# Fitting a minibinder to a SnoaL-like domain

A tyrosine lies exposed on the beta sheet of the target, a SnoaL-like domain-containing protein from Alphaproteobacteria. Beside it runs a hydrophobic strip bordered by charged side chains, and an 84-residue minibinder lays its second and third helices across this surface. All structures and outcomes here come from computer modelling, not from measurement.

Target sequence: MKKEQIEHIADQFFAAVESGDLDALVANYHPDVRIWHSRDEADTDIAQSKELLSVFFERVSERKYEILRREYFDGGFVQEHVVHGVMQDGSRFKLPVGFLCHVDENGLIRRIAEYCDSNKSPLRGLRQDHTPANTEASS

Starting binder: QKTVEELEEEFLRLTSGLSSAMKAIVRLLLRRAKDNPDDDDDDTVSNYLAMVKELFKEEGGNPESFRDFVRIFFEFLSAVRRRR

Backbone model:
């Protein structure tokens, strides 16, 4: 896959994240996508990823992704970015992230690995803190 | 002691047999150090070192190679800071 095609995929993905467009974001996923977060040291599937993204969009009212560096390789890209966000209580945060993404020959995302300090994440304490609307039966 | 150029060459030798993903991370780290040598945001560096560590494990690399990677990276960063 050419660099320009991978660049387009990356740009579309982060535009969807910034706009909070969950359907547009997930449209880029292969059905068997695996999304790994250093916070959990575990993979999530597409359904689990949608749940985490929904919580993220609920907790964070404004999102901006400051892309510092991106390097392309055959089959994907690696990116350094900072997430700038506003929480529901109006407080601001910034979260440095290392982001590794693999795409298949059809331009669908097959794997994401995200590295950040979990103590600085807007999702911190998710397994310890009750999410208000939708976590009571989830494990 | 070692120059920026010598350390960069050593990185290239260390990574010559690694995956294209790992090589891209190396290019990113080198560019970051050159662009912002005085940036002391430890979170970002820790994120990339954690990523590199996991990739070394997945690709069958030995722990000694990862320790060498870390040592060479911080020597490189120090050399870049001295040149500034």

Each trial makes several changes to the running best, initially the starting binder, so no result isolates one change. Residues belong to the binder unless identified as the target's.

## Both helices across the sheet

What happens with phenylalanine in place of Leu28, lysine in place of Arg32 and isoleucine in place of Met51?

The variant scores far below the running best, and no reliable binding arrangement emerges. In the starting design, Leu28 rests on the target's Arg69, Val78 and Gln79, Arg32 pairs with its Glu80, and Met51 covers its Gly98, Phe99, Leu100 and Tyr115. A rigid ring and a branched side chain may fit poorly in these central spots.

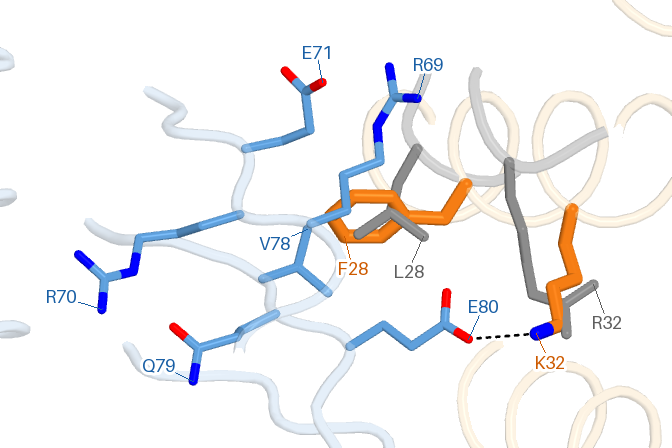
Phenylalanine at 28 and lysine at 32 near the target's Arg69, Val78 and Glu80, with old side chains gray, new ones orange and target residues blue. Here and below, any dashes link polar atoms that lie close in one sampled model; the text follows the consensus of the predictions, so the two can differ.

How does the binder fare with arginine in place of Leu28, serine in place of Asn47 and proline in place of Leu55?

These changes are expected to hurt badly, and the binder's position becomes uncertain. Arginine would bring positive charge toward the target's Arg69. Proline could bend helix 3 where Leu55 meets the target's Leu100.

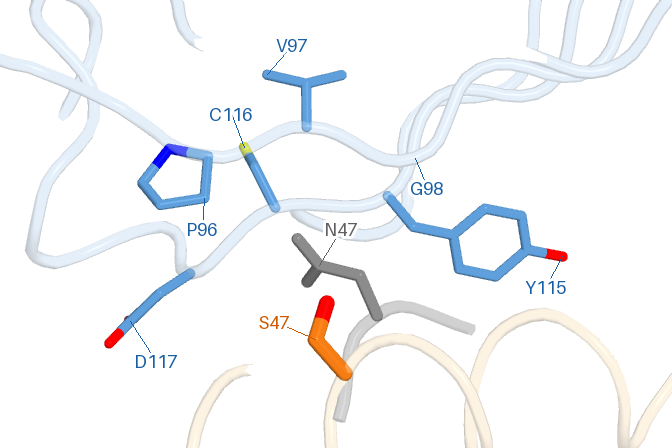
Serine at 47, overlaid on the earlier design's pose, near the target's Pro96 and Tyr115.

What follows from alanine in place of Ser20, serine in place of Asn47 and asparagine in place of Glu54?

The design scores about level with the running best and is not kept. Alanine still touches the target's Phe73. Serine loses Asn47's hydrogen bonds to the backbone of the target's Pro96 and Tyr115, while Asn54 gains one to that tyrosine, perhaps compensating. Serine at 47 is thus unlikely to explain the previous result alone.

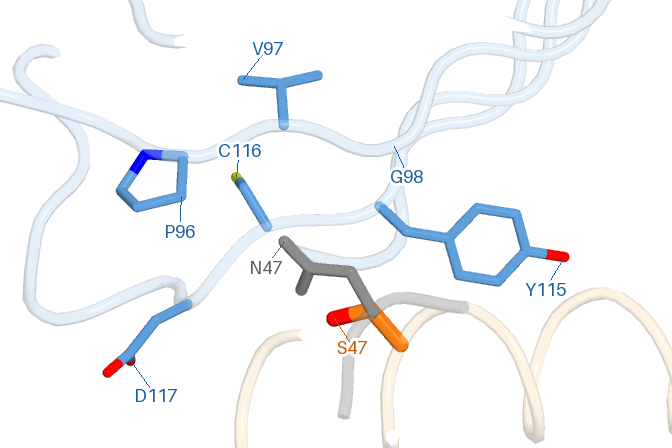
Serine at 47 beside the target's Pro96, Val97 and Tyr115.

## Around the target's Arg69 and Glu80

What is the effect of proline in place of Ser20, asparagine in place of Arg32 and valine in place of Leu55?

The result falls far below the running best. Asn32 hydrogen-bonds to the target's Arg69 but gives up the salt bridge to its Glu80, and the shorter Val55 hardly reaches its Leu100. Tyr48 also loses its hydrogen bonds to the backbone of the target's Gln79 and Glu80, suggesting a looser fit overall.

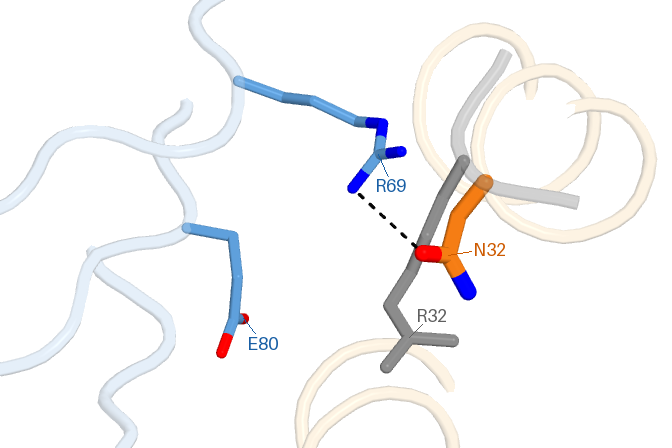
Asparagine at 32 with the target's Arg69 and Glu80.

Where do aspartate in place of Arg27, glutamate in place of Arg32 and asparagine in place of Ala50 leave the design?

It scores much lower. Glu32 forms a salt bridge with the target's Arg69, and Asn50 still lies against its Tyr115. However, Arg27 had paired with the target's Glu71 and hydrogen-bonded to its Tyr72 backbone, whereas aspartate makes no lasting contact. Two new acids near the target's Glu71 and Glu80 probably cost more than the new pairing returns.

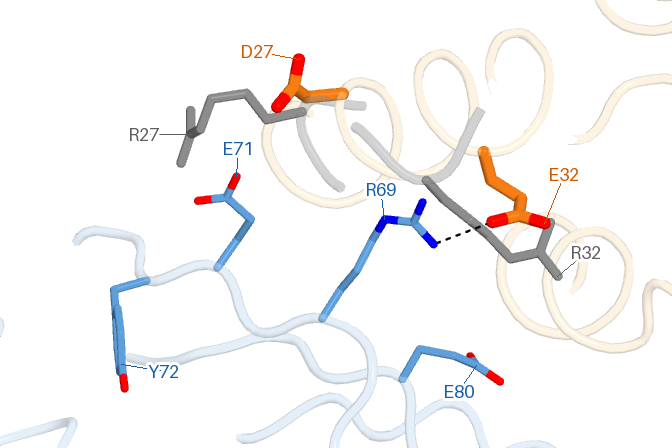
Glutamate at 32 and aspartate at 27 near the target's Arg69, Glu71, Tyr72 and Glu80.

What about valine in place of Ile25, aspartate in place of Leu28 and serine in place of Asp41?

A large drop in binding is predicted, with no dependable placement of the binder. Ile25 and Leu28 both covered the target's Val78, while Asp41 sits in a loop without stable target contact. Putting a charge against that hydrophobic patch is the likeliest problem.

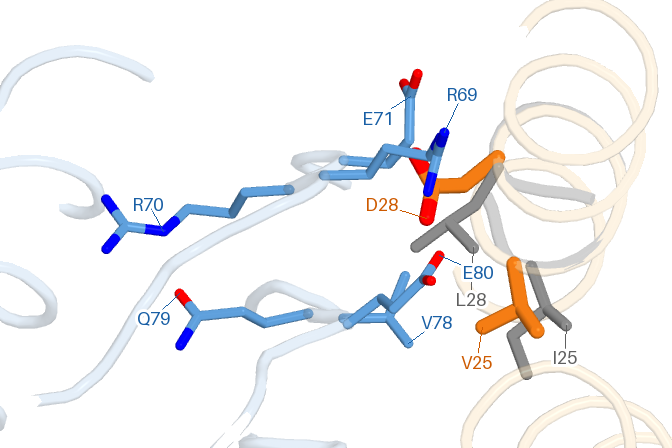
Aspartate at 28 and valine at 25, overlaid on the earlier design's pose, near the target's Arg69, Val78 and Gln79.

How do lysine in place of Arg32, serine in place of Asp35 and glycine in place of Ala50 compare?

Together they score below the running best. Lysine preserves the salt bridge to the target's Glu80, and position 35 only grazes its Arg69 either way. Glycine loses most of alanine's contact with the target's Tyr115 and tends to loosen helices, which may explain the decline.

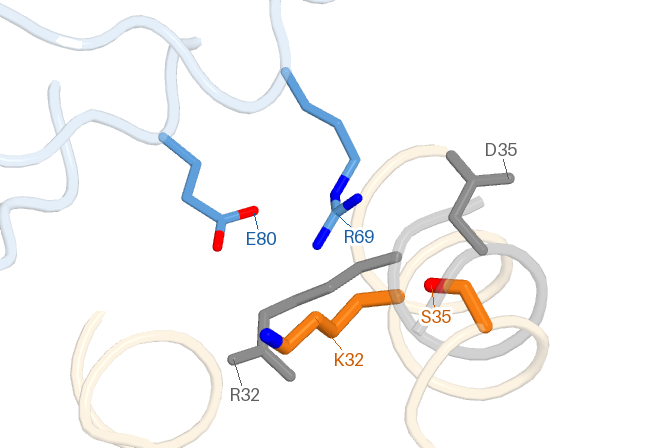
Lysine at 32 and serine at 35 near the target's Arg69 and Glu80.

## The edge near the target's Phe73

What comes of leucine in place of Ala21, lysine in place of Arg27 and leucine in place of Asp43?

This set is expected to hurt. Leu21 still meets the target's Phe73, but Lys27 touches its Glu71 without a salt bridge and loses the bond to its Tyr72 backbone. Leu43 trades a salt bridge with the target's Lys120 for contact with its Asp117. Ala50 and Leu55 lose their packing too, so helix 3 may have shifted.

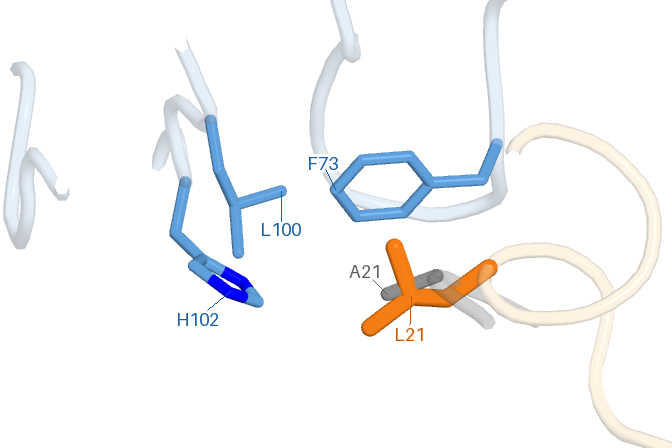
Leucine at 21 near the target's Phe73, Leu100 and His102.

What if the binder has phenylalanine in place of Ala21, lysine in place of Arg27 and serine in place of Ala50?

It scores far lower, and modelling cannot settle where it sits. The original alanines lie against target rings, Phe73 and Tyr115. Extra bulk at 21 could hold helix 2 away, while lysine may again miss arginine's polar contacts.

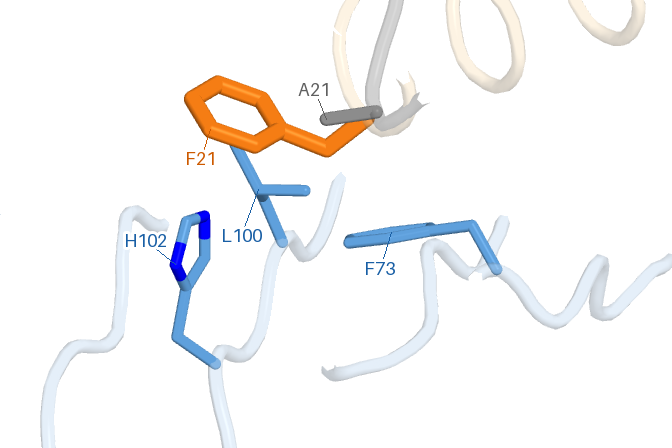
Phenylalanine at 21 near the target's Phe73, Leu100 and His102.

What results from glutamate in place of Ala24, asparagine in place of Asp41 and glutamine in place of Glu58?

The changes are expected to hurt greatly, and no trustworthy complex is predicted. Ala24 sat against the target's Phe73, whereas Glu58 only brushed its Arg111. A long acid at 24 plausibly crowds the ring and repels the target's nearby Glu71.

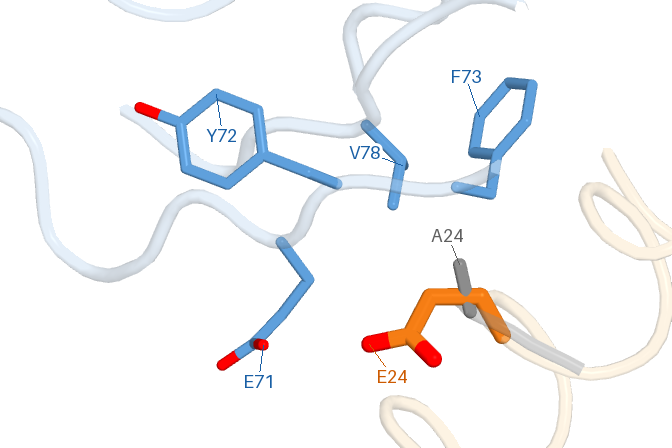
Glutamate at 24 near the target's Glu71, Tyr72, Phe73 and Val78.

How does the design respond to threonine in place of Ala21, tyrosine in place of Leu28 and lysine in place of Glu58?

It lands well beneath the running best by a large margin, again without a clear placement. Tyrosine may be too bulky for Leu28's spot over the target's Val78. Threonine adds a polar branch beside its Phe73, and lysine brings like charge toward its Arg111.

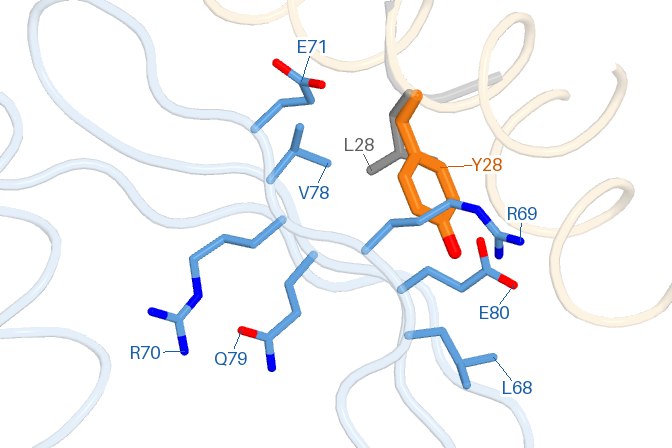
Tyrosine at 28, overlaid on the earlier design's pose, near the target's Arg69, Glu71 and Val78.

What do isoleucine in place of Ala21, leucine in place of Asp41 and phenylalanine in place of Glu54 do?

They score far below the running best. Ile21 reaches the target's His102 as well as its Phe73, Leu41 stays clear of the target, and Phe54 skims its Arg111 instead of its Tyr115. These contacts do not explain the large drop.

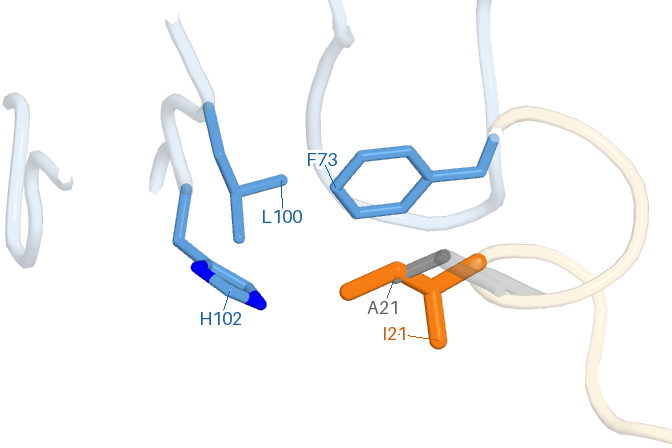
Isoleucine at 21 with the target's Phe73, Leu100 and His102.

## Along the target's Val78 and Glu80

What happens with tyrosine in place of Arg31, serine in place of Asp41 and histidine in place of Tyr48?

The trio is expected to hurt considerably, scoring far lower. Tyr31 touches the target's Arg69 and Glu71 but cannot form arginine's salt bridge to the latter. Tyr48 had covered the target's Val78, Glu80 and Gly98 and bonded to the strand's backbone; histidine keeps only contact with that glutamate. Its smaller, more polar ring probably leaves the patch underfilled.

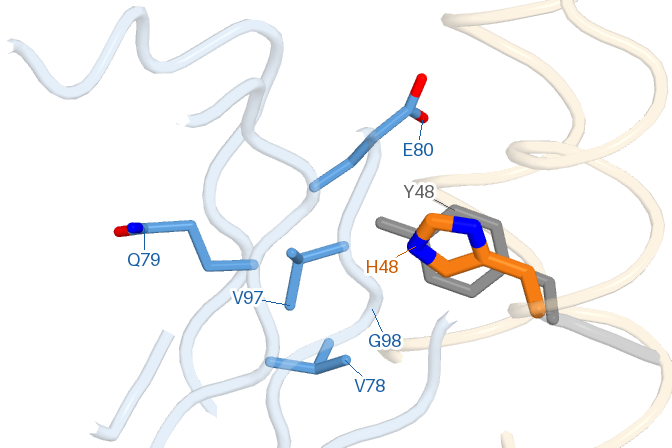
Histidine at 48 near the target's Val78, Gln79, Glu80 and Gly98.

What is the outcome of alanine in place of Met22, histidine in place of Arg32 and valine in place of Thr44?

The variant scores lower. Position 22 stays off the target, and Val44 touches its Glu80 as threonine did. His32 only grazes the target's Arg69, with nothing replacing the salt bridge, and Arg27 loses its bond to the target's Tyr72 backbone. These polar losses may account for the decline.

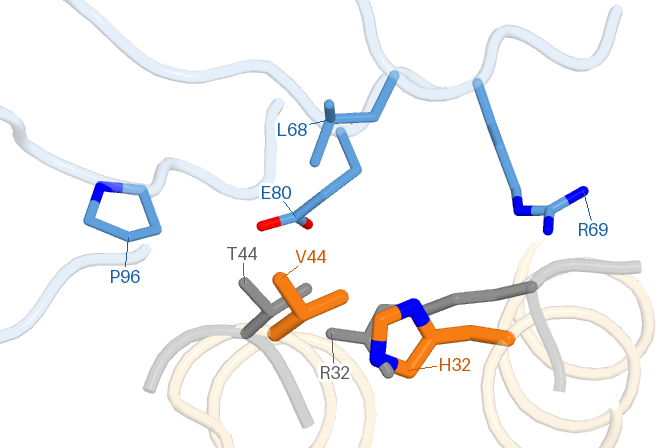
Histidine at 32 and valine at 44 near the target's Arg69, Glu80 and Pro96.

How does the binder fare with valine in place of Leu28, histidine in place of Arg32 and asparagine in place of Glu54?

It scores above the running best, and all three changes carry forward. Val28 lies against the target's Arg69 and Glu71, leaving its Val78 and Gln79. His32 now hydrogen-bonds to the target's Glu80, without arginine's positive charge beside its Arg69, and Asn54 bonds to its Tyr115. Neither His32 nor Asn54 brought a gain in earlier combinations, so the smaller valine may let them settle more favorably.

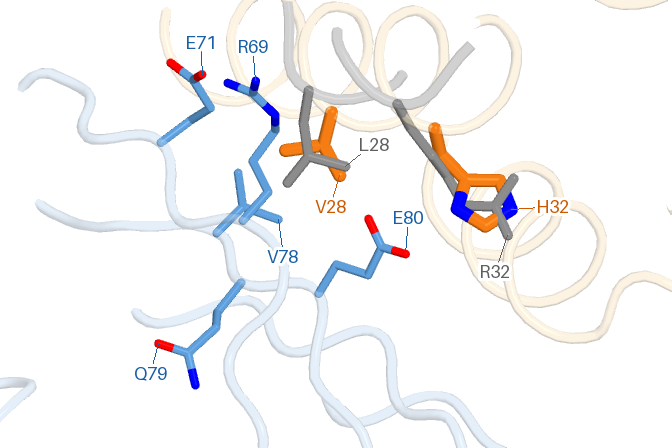
Valine at 28 and histidine at 32 with the target's Arg69, Glu71, Val78 and Glu80.

What follows from valine in place of Ile25, phenylalanine in place of Tyr48 and arginine in place of Lys53?

These changes are expected to help, and the variant becomes the running best. Phe48 covers the target's Val78, Glu80 and Gly98 without tyrosine's hydrogen bonds, suggesting that a large hydrophobic ring matters more than the hydroxyl. Val25 keeps the target's Val78 but releases its Leu100, which Leu55 now touches again. Arg53 makes no lasting target contact.

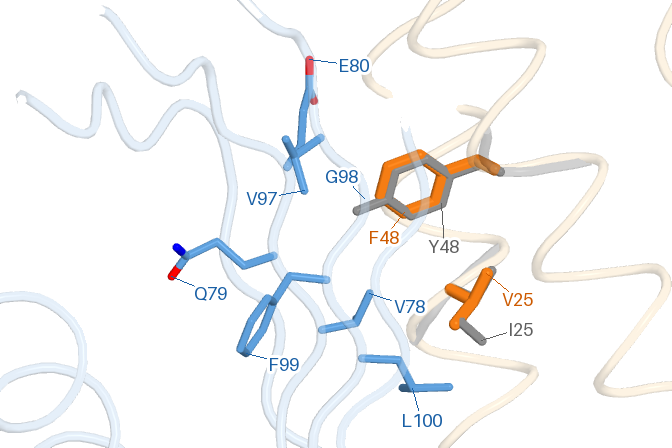
Phenylalanine at 48 and valine at 25 near the target's Val78, Glu80, Gly98 and Leu100.

## Beside the target's Tyr115

What about serine in place of Ala33, leucine in place of Asp42 and leucine in place of Asn47?

Little difference is expected, and the running best stays. Positions 33 and 42 remain off the target. Leu47 exchanges asparagine's backbone hydrogen bonds for packing against the target's Val97, Tyr115 and Cys116, apparently a roughly even trade.

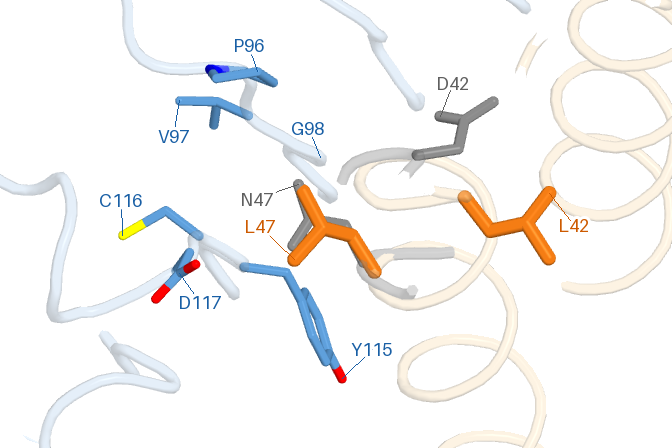
Leucine at 47 and 42, with the target's Pro96, Val97, Tyr115 and Cys116.

## The resulting interface

The best design overall carries Val25, Val28, His32, Phe48, Arg53 and Asn54. It scores far above the starting binder, and its interface is modelled with confidence.

Final binder: QKTVEELEEEFLRLTSGLSSAMKAVVRVLLRHAKDNPDDDDDDTVSNFLAMVRNLFKEEGGNPESFRDFVRIFFEFLSAVRRRR

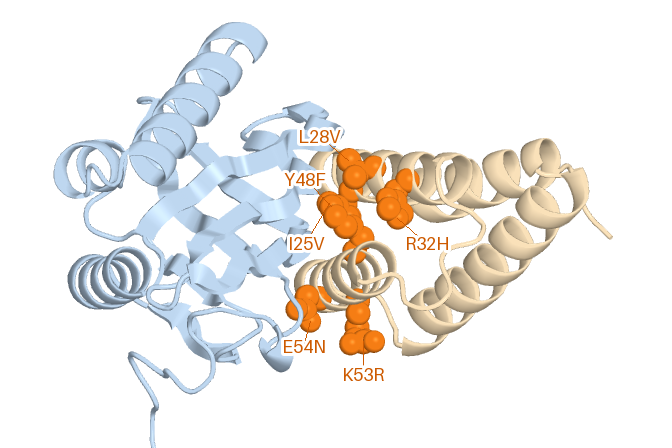
The final complex, with the target pale blue, the binder pale orange and side chains that differ from the start as orange spheres.

The predictions favor a hydrophobic center: phenylalanine at 48 over the target's Val78 and Gly98, Met51 reaching its Leu100 and Tyr115, Leu55 on its Leu100, and compact valines at 25 and 28. Alanines at 21, 24 and 50 suit the close approach to the target's Phe73 and Tyr115.

Around this center, they favor matched polar partners: Arg27 for the target's Glu71, Asp43 for its Lys120 and Asn54 for its Tyr115, plus His32 for its Glu80 when accompanied by Val28. The final model also pairs Asp35 with the target's Arg69 and Glu58 with its Arg111. Position 47 appears tolerant, accepting serine or leucine in the combinations tried.

Although each was tested alongside other changes, the predictions argue against aromatic or charged residues at 28, anything larger than alanine at 21, an acid at 24, histidine at 48, proline in the contacting helices and the loss of Arg27.